Side-chain preferences of a nanobody designed against a WXG100 protein

The target is a WXG100 family type VII secretion target from Actinomycetes.

Target sequence: MAFKGADTDQLRQLASKLNNESSTINGIISQLNSAVSSVNWQGPDATRFKSDWTSTHVPALKNVASALSTASAAATKNASEQDSASG

Starting nanobody, numbered sequentially rather than by an antibody scheme: QVQLVESGGGLVQAGGSLRLSCAASGRTSGINTMGWYRQAPGKQRELVAAITSGGGTVYGDFVKGRFTISRGNAKNTVYLQMNSLSVEDTAVYYCAADNVDYDPELLGLEKLWEYWGQGTQVTVSS

Backbone model:
């Protein structure tokens, strides 16, 4: 293993893990959607909560998944740049 | 990522029918929810229909039983059967998809969709 400022195999492993965890976050959101819709809860407060859930809270959680995906792409890019600089 | 490509649009006489198709390509294994929106000139984009991974559906109020959303066997394709079309149905129809799944109760609420197609024009002549 040649070290050149970064271990490119480790960078690509990190990128893979970040991408996988981004998918895990989406799965958590889907599970929470199911929990929210299954609650035996009626009335204007329930309606407001469910509206806020889909319009505000889900997007906030999706931002986490997006950040992980972006970090994954950055790790991949850095690994590729290290390979090019070496070659 | 995921690309969505709509087809089946065109010109149809009032009272007629059209069937729209949307095919997803790319990293489609994570797609759980698909749907159709439409936008007429000068109007806001509005939900036509959406379908969950489990087959649950929701329709916009204006549909009034005239349209049916369905999903292909591989779940990468969604269809919109549009019957009894009127001039008011003239619009660009957009396919949408999301990596997140919803139950039908939440599916009709305002939400952010991750992927959008380029749209297909439906024109209903009187």
């Amino acid at each position: 293993m040649a070290f050149k400022g970064a271990d490119t195999d480790q960078l690509r492993q990190l990128a893979s893990k970040l991408n996988n965890e981004s998918s895990t976050i989406n799965g958590i959101i889907s599970q929470l959607n199911s929990a929210v819709s299954s609650v035996n809860w009626q009335g204007p407060d329930a309606t407001r909560f469910k509206s806020d859930w889909t319009s505000t809270h889900v997007p906030a959680l999706k931002n986490v998944a997006s950040a992980l995906s972006t970090a994954s792409a950055a790790a991949t890019k850095n690994a590729s740049e290290q390979d090019s600089a070496s070659g | 990522q995921v690309q969505l490509v709509e087809s089946g649009g065109g010109l149809v006489q009032a009272g007629g029918s059209l069937r729209l198709s949307c095919a997803a390509s790319g990293r489609t294994s994570g797609i759980n929810t698909m749907g159709w929106y439409r936008q007429a000139p000068g109007k806001q984009r509005e939900l036509v229909a959406a379908i969950t991974s489990g087959g649950g559906t929701v329709y916009g109020d204006f549909v009034k039983g005239r349209f049916t959303i369905s999903r292909g066997n591989a779940k990468n394709t969604v269809y919109l059967q549009m019957n009894s079309l009127s001039v008011e149905d003239t619009a660009v129809y957009y396919c949408a998809a999301d990596n997140v799944d919803y139950d039908p109760e939440l599916l009709g609420l305002e939400k952010l969709w991750e992927y959008w197609g380029q749209g297909t024009q439906v024109t209903v002549s009187s």

All structures and effects described here are computed predictions, and none has been verified by measurement.

The first round introduces p.Tyr102Glu/p.Leu106Tyr into the binder's CDR3 loop, and predicted affinity falls sharply. Beforehand, both residues rest against target Asn33, and Leu106 also meets target Val36, Lys50 and Thr54. The variant cannot be placed reliably, so its contacts are unknown, and the starting design remains the current lead.

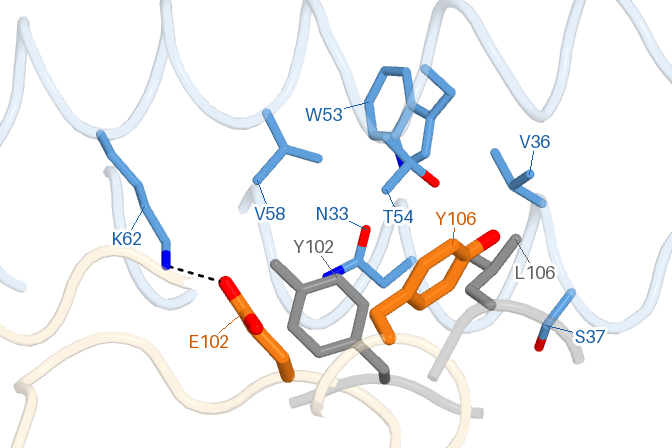
The edits p.Tyr102Glu/p.Leu106Tyr near target Asn33, Val36 and Thr54, with old side chains gray, new ones orange and target residues blue. Dashes in these pictures mark polar contacts in a single prediction; a bond that most other predictions lack is treated as absent in the text.

With p.Asn99Phe/p.Lys111Ser, modelled binding comes out much weaker than for the current lead. The original residues only graze target Asn26 and Thr54, respectively, and the variant has no dependable placement, so the contacts leave the loss unexplained.

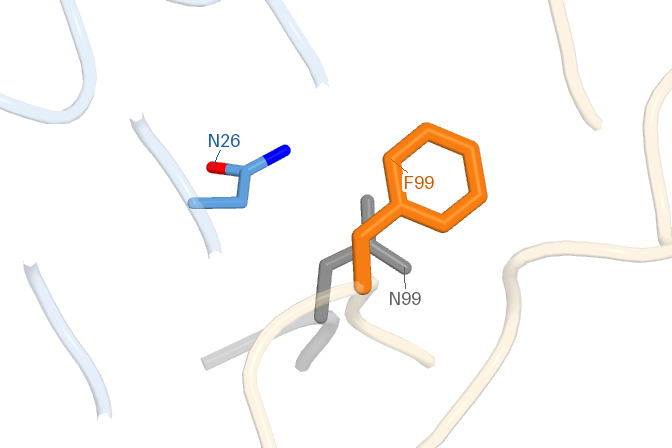
The edit p.Asn99Phe beside target Asn26.

The p.Arg27Tyr/p.Leu106Asn variant is predicted to bind more loosely. Binder Arg27, in CDR1, only brushes target Asn19, whereas Leu106 is well engaged. No clear arrangement emerges, but polar asparagine may be a poor substitute for leucine beside target Val36.

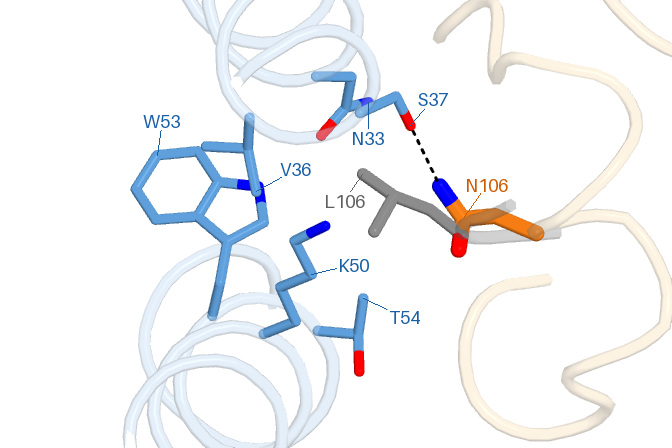
The edit p.Leu106Asn near target Asn33, Val36, Lys50 and Thr54.

Round four flags p.Val100Ile/p.Asp103Gly for a large predicted affinity loss. Binder Val100 nestles against target Asn26, Ile29 and Lys62, and binder Asp103 against target Ser37. The new contacts are uncertain; isoleucine might crowd its site, or glycine might slacken the loop.

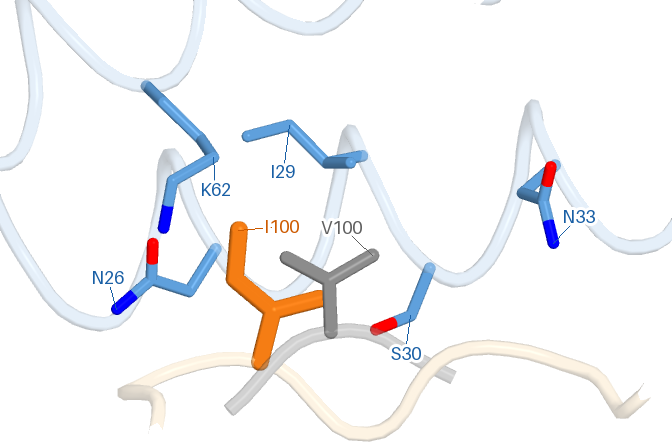
The edit p.Val100Ile among target Asn26, Ile29 and Lys62.

Introduced into the binder, p.Leu109Glu/p.Glu110Gln lowers computed affinity. Leu109 originally leans on target Lys50 and Thr54, and binder Glu110 makes a backbone hydrogen bond to that threonine. The variant's position is unresolved, though replacing a nonpolar contact with a charge may be costly.

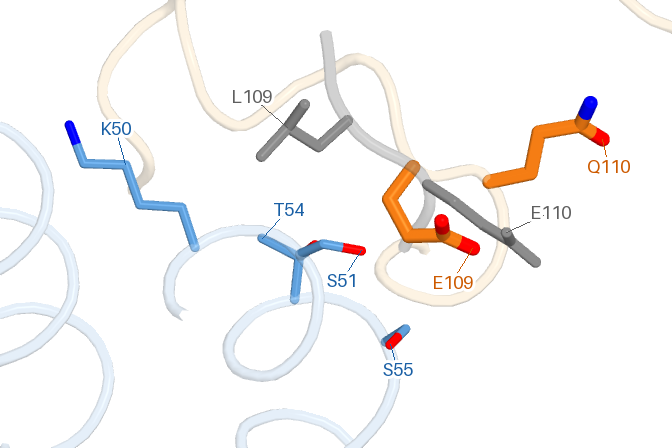
The edits p.Leu109Glu/p.Glu110Gln near target Lys50 and Thr54.

With p.Leu109Val/p.Leu112Tyr, predicted binding comes out weaker, and no trustworthy complex results. Valine may not reach target Lys50 and Thr54 as leucine does, or tyrosine's bulk may disturb the backbone hydrogen bond from binder residue 112 to target Lys62.

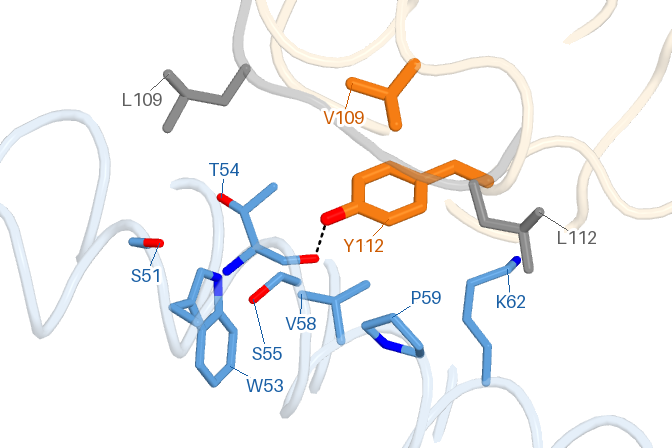
The edits p.Leu109Val/p.Leu112Tyr near target Thr54, Val58 and Lys62.

The p.Arg27Lys/p.Glu105Ser variant is expected to bind far more loosely. The replaced residues merely skim target Asn19 and Ser37, respectively, and the variant cannot be positioned with confidence. Such marginal contacts do not account for the drop.

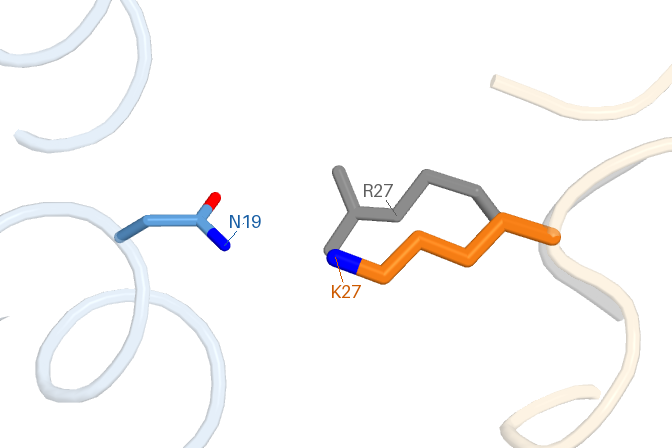
The edit p.Arg27Lys near target Asn19, with the variant laid onto the earlier design's pose.

Round eight marks p.Asn99His/p.Asp101Thr as roughly neutral for predicted affinity. His99 settles against target Asn26, which asparagine only grazed, and binder Thr101 retains the backbone hydrogen bonds to target Ser30 and Asn33, suggesting that they do not require aspartate. Binder Arg27 gains a hydrogen bond to target Ser69, while binder Leu106 and Leu109 lose their packing against target Asn33 and Thr54, respectively. The edits are not kept.

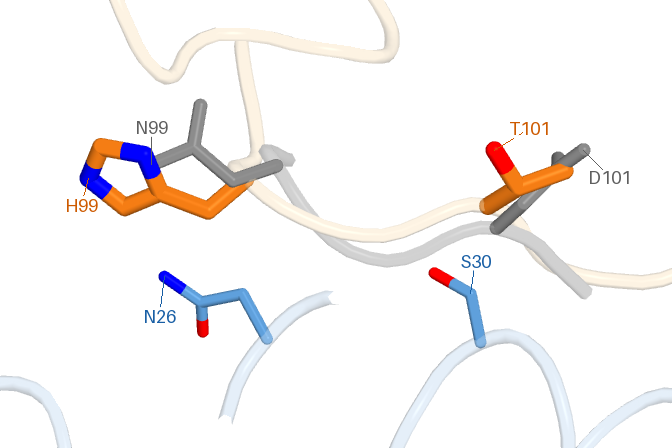
The edits p.Asn99His/p.Asp101Thr beside target Asn26 and Ser30.

Introducing p.Glu105Thr/p.Leu106Glu leaves modelled affinity about the same. The binder shifts: Thr105 has no steady partner, while Glu106 hydrogen-bonds to target Asn33 and Ser34 and lies against target Ser34 and Ser37. These gains may be offset as binder Val100, Asp101 and Asp103 lose contacts with target Lys62, Asn33 and Ser37, respectively. The starting design is still the current lead.

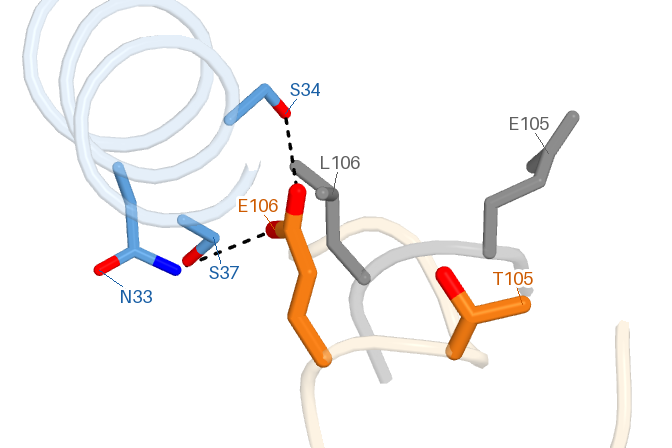
The edits p.Glu105Thr/p.Leu106Glu near target Asn33, Ser34 and Ser37, with the old binder laid onto the new pose.

With p.Leu106Arg/p.Glu110His, computed binding comes out far weaker, with no credible placement. Arginine would bring a positive charge to leucine's site beside target Lys50, which may be unfavorable, but histidine could also upset the backbone hydrogen bond to target Thr54.

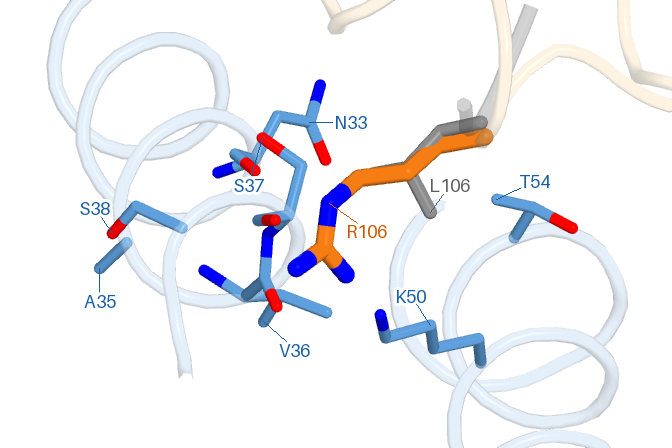
The edit p.Leu106Arg near target Asn33, Val36, Lys50 and Thr54, with the variant laid onto the earlier design's pose.

The p.Asp103Pro/p.Leu106Tyr variant is predicted to bind far more tightly and becomes the current lead. Pro103 keeps aspartate's contact with target Ser37 and adds Asn33. Tyr106 retains target Asn33 and Thr54 but trades Val36 and Lys50 for Trp53, a natural partner for an aromatic ring. Elsewhere, binder Asn99 meets target Asn26, binder Glu105 hydrogen-bonds to target Ser37, and binder Glu114 forms a salt bridge with target Lys62, which binder Val100 releases.

Proline may stiffen the loop in a shape that presents the tyrosine well, although neither edit is tested alone. The same tyrosine appears in round one, so that loss may reflect p.Tyr102Glu or the absence of proline.

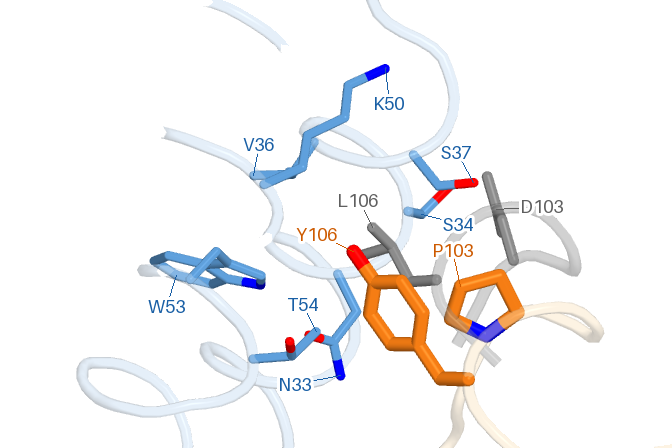
The edits p.Asp103Pro/p.Leu106Tyr near target Asn33, Ser37, Trp53 and Thr54.

Round twelve flags p.Asp98Lys/p.Tyr106His for a steep loss of predicted affinity against the current lead. The new geometry is uncertain, but lysine puts a like charge where binder Asp98 formed a salt bridge with target Lys62, and histidine offers target Trp53 a smaller, more polar ring. Either could contribute.

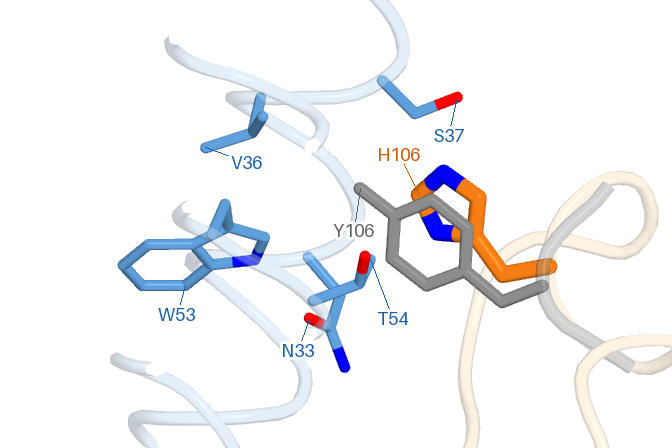
The edit p.Tyr106His near target Asn33, Trp53 and Thr54, with the variant laid onto the earlier design's pose.

Introduced into the current lead, p.Asp98Gln/p.Glu114His greatly reduces expected affinity. Both salt bridges to target Lys62 disappear and the binder docks differently, with Gln98 lacking a stable partner and His114 hydrogen-bonding to target Asn19. The acidic pair probably helps orient the binder.

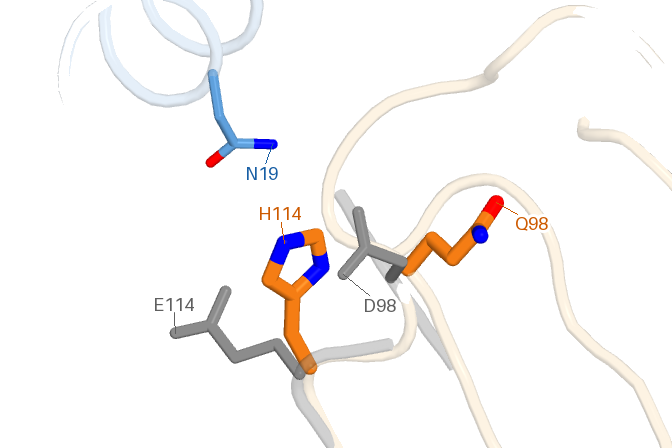
The edits p.Asp98Gln/p.Glu114His with target Asn19, the old binder laid onto the new pose.

With p.Asp98Glu/p.Leu112Asn, modelled binding comes out much weaker. Glu98 keeps the salt bridge and Asn112 the backbone hydrogen bond to target Lys62, but leucine's nonpolar contact with target Val58 is gone. Binder Tyr102 loses its hydrogen bond, and binder Glu114 its salt bridge, to that same lysine. New contacts between binder Tyr106 and target Ser37 apparently do not compensate.

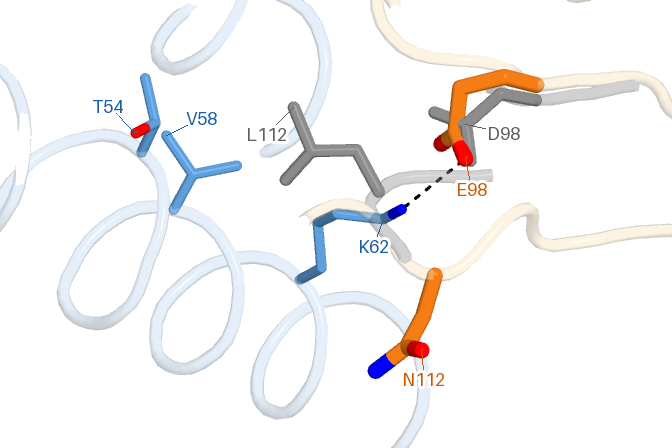
The edits p.Asp98Glu/p.Leu112Asn near target Thr54, Val58 and Lys62.

The p.Gly108Phe/p.Glu114Asp variant is computed to bind more tightly and becomes the current lead. Asp114 preserves the salt bridge to target Lys62, binder residue 108 has no lasting target contact before or after, and binder Asn99 loses its packing against target Asn26. The contacts do not explain the gain; a shorter acid or the removal of glycine might restrain the loop.

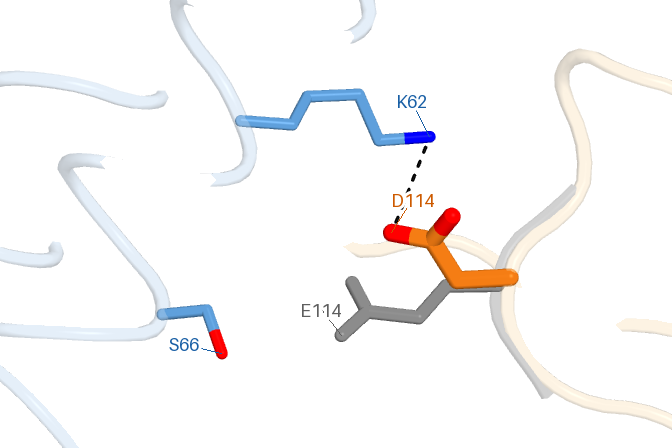
The edit p.Glu114Asp near target Lys62 and Ser66.

Round sixteen marks the reversion p.Pro103Asp/p.Tyr106Leu as a large predicted loss. Asp103 keeps target Ser37 but gives up Asn33, while binder Leu106 only brushes target Ser37 and Thr54 and misses Trp53. This supports the value of the proline and tyrosine together, without separating their contributions.

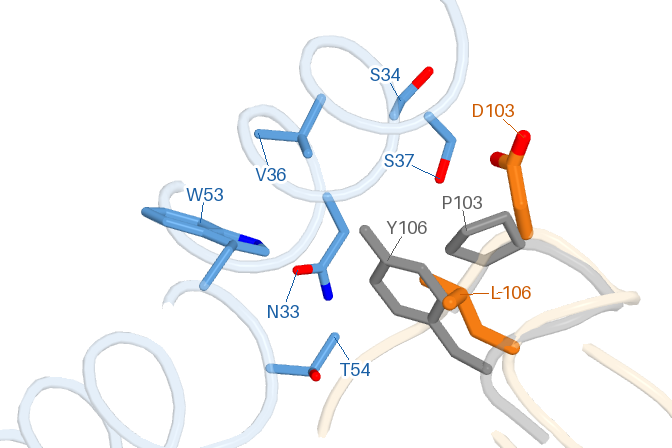
The edits p.Pro103Asp/p.Tyr106Leu near target Asn33, Ser37, Trp53 and Thr54.

Introducing p.Asp98Thr/p.Tyr106Glu severely compromises predicted affinity. Thr98 loses the salt bridge to target Lys62, and binder Glu106 replaces the ring's packing with a hydrogen bond to target Thr54. Binder Glu105, Leu109 and Leu112 also let go of target Ser37, Thr54 and Val58, respectively. New contacts from binder Arg27, Asn99 and Tyr102 to target Ser72, Asn26 and Val58 seem insufficient to make up for this.

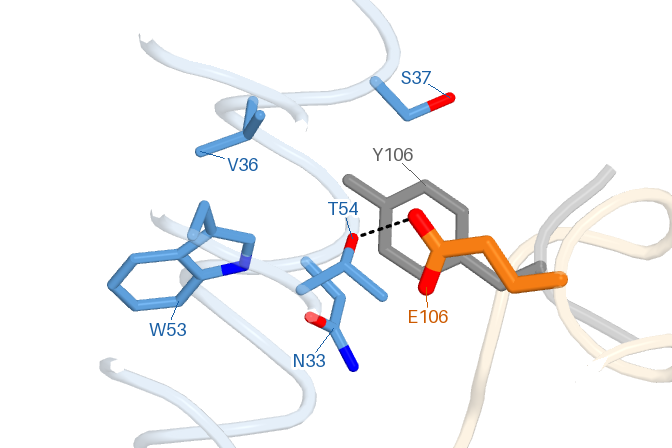
The edit p.Tyr106Glu near target Asn33, Trp53 and Thr54.

The best design overall comes from round fifteen and carries p.Asp103Pro/p.Leu106Tyr/p.Gly108Phe/p.Glu114Asp. It is predicted to bind far better than the starting nanobody, with moderate confidence in its interface.

Final sequence: QVQLVESGGGLVQAGGSLRLSCAASGRTSGINTMGWYRQAPGKQRELVAAITSGGGTVYGDFVKGRFTISRGNAKNTVYLQMNSLSVEDTAVYYCAADNVDYPPEYLFLEKLWDYWGQGTQVTVSS

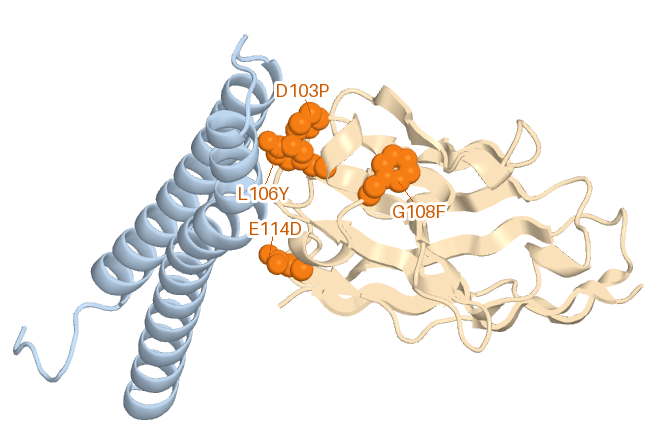
The whole final complex, with the target pale blue, the binder pale orange and side chains that differ from the start as orange spheres.

The predictions favor a binder that lays CDR3 against the target's helices, with aspartates at binder positions 98 and 114 pairing with target Lys62. They also favor binder Pro103 together with Tyr106, the proline against target Asn33 and Ser37 and the aromatic ring against target Asn33, Trp53 and Thr54. Nonpolar binder residues appear to suit the flanking sites: Val100 by target Ile29, Leu109 by target Thr54 and Leu112 by target Val58. Hydrogen bonds complete the interface, from binder Arg27, Tyr102 and Glu105 to target Asn19, Lys62 and Ser37, respectively, and from the binder backbone at 101 and 112. Binder Phe108 is retained without a clear role.

The predictions argue against removing the acids around target Lys62, making binder positions 109 or 112 polar, or replacing binder Tyr106 with leucine, histidine or glutamate. Because every edit is tested with a partner, these single-position preferences remain inferences.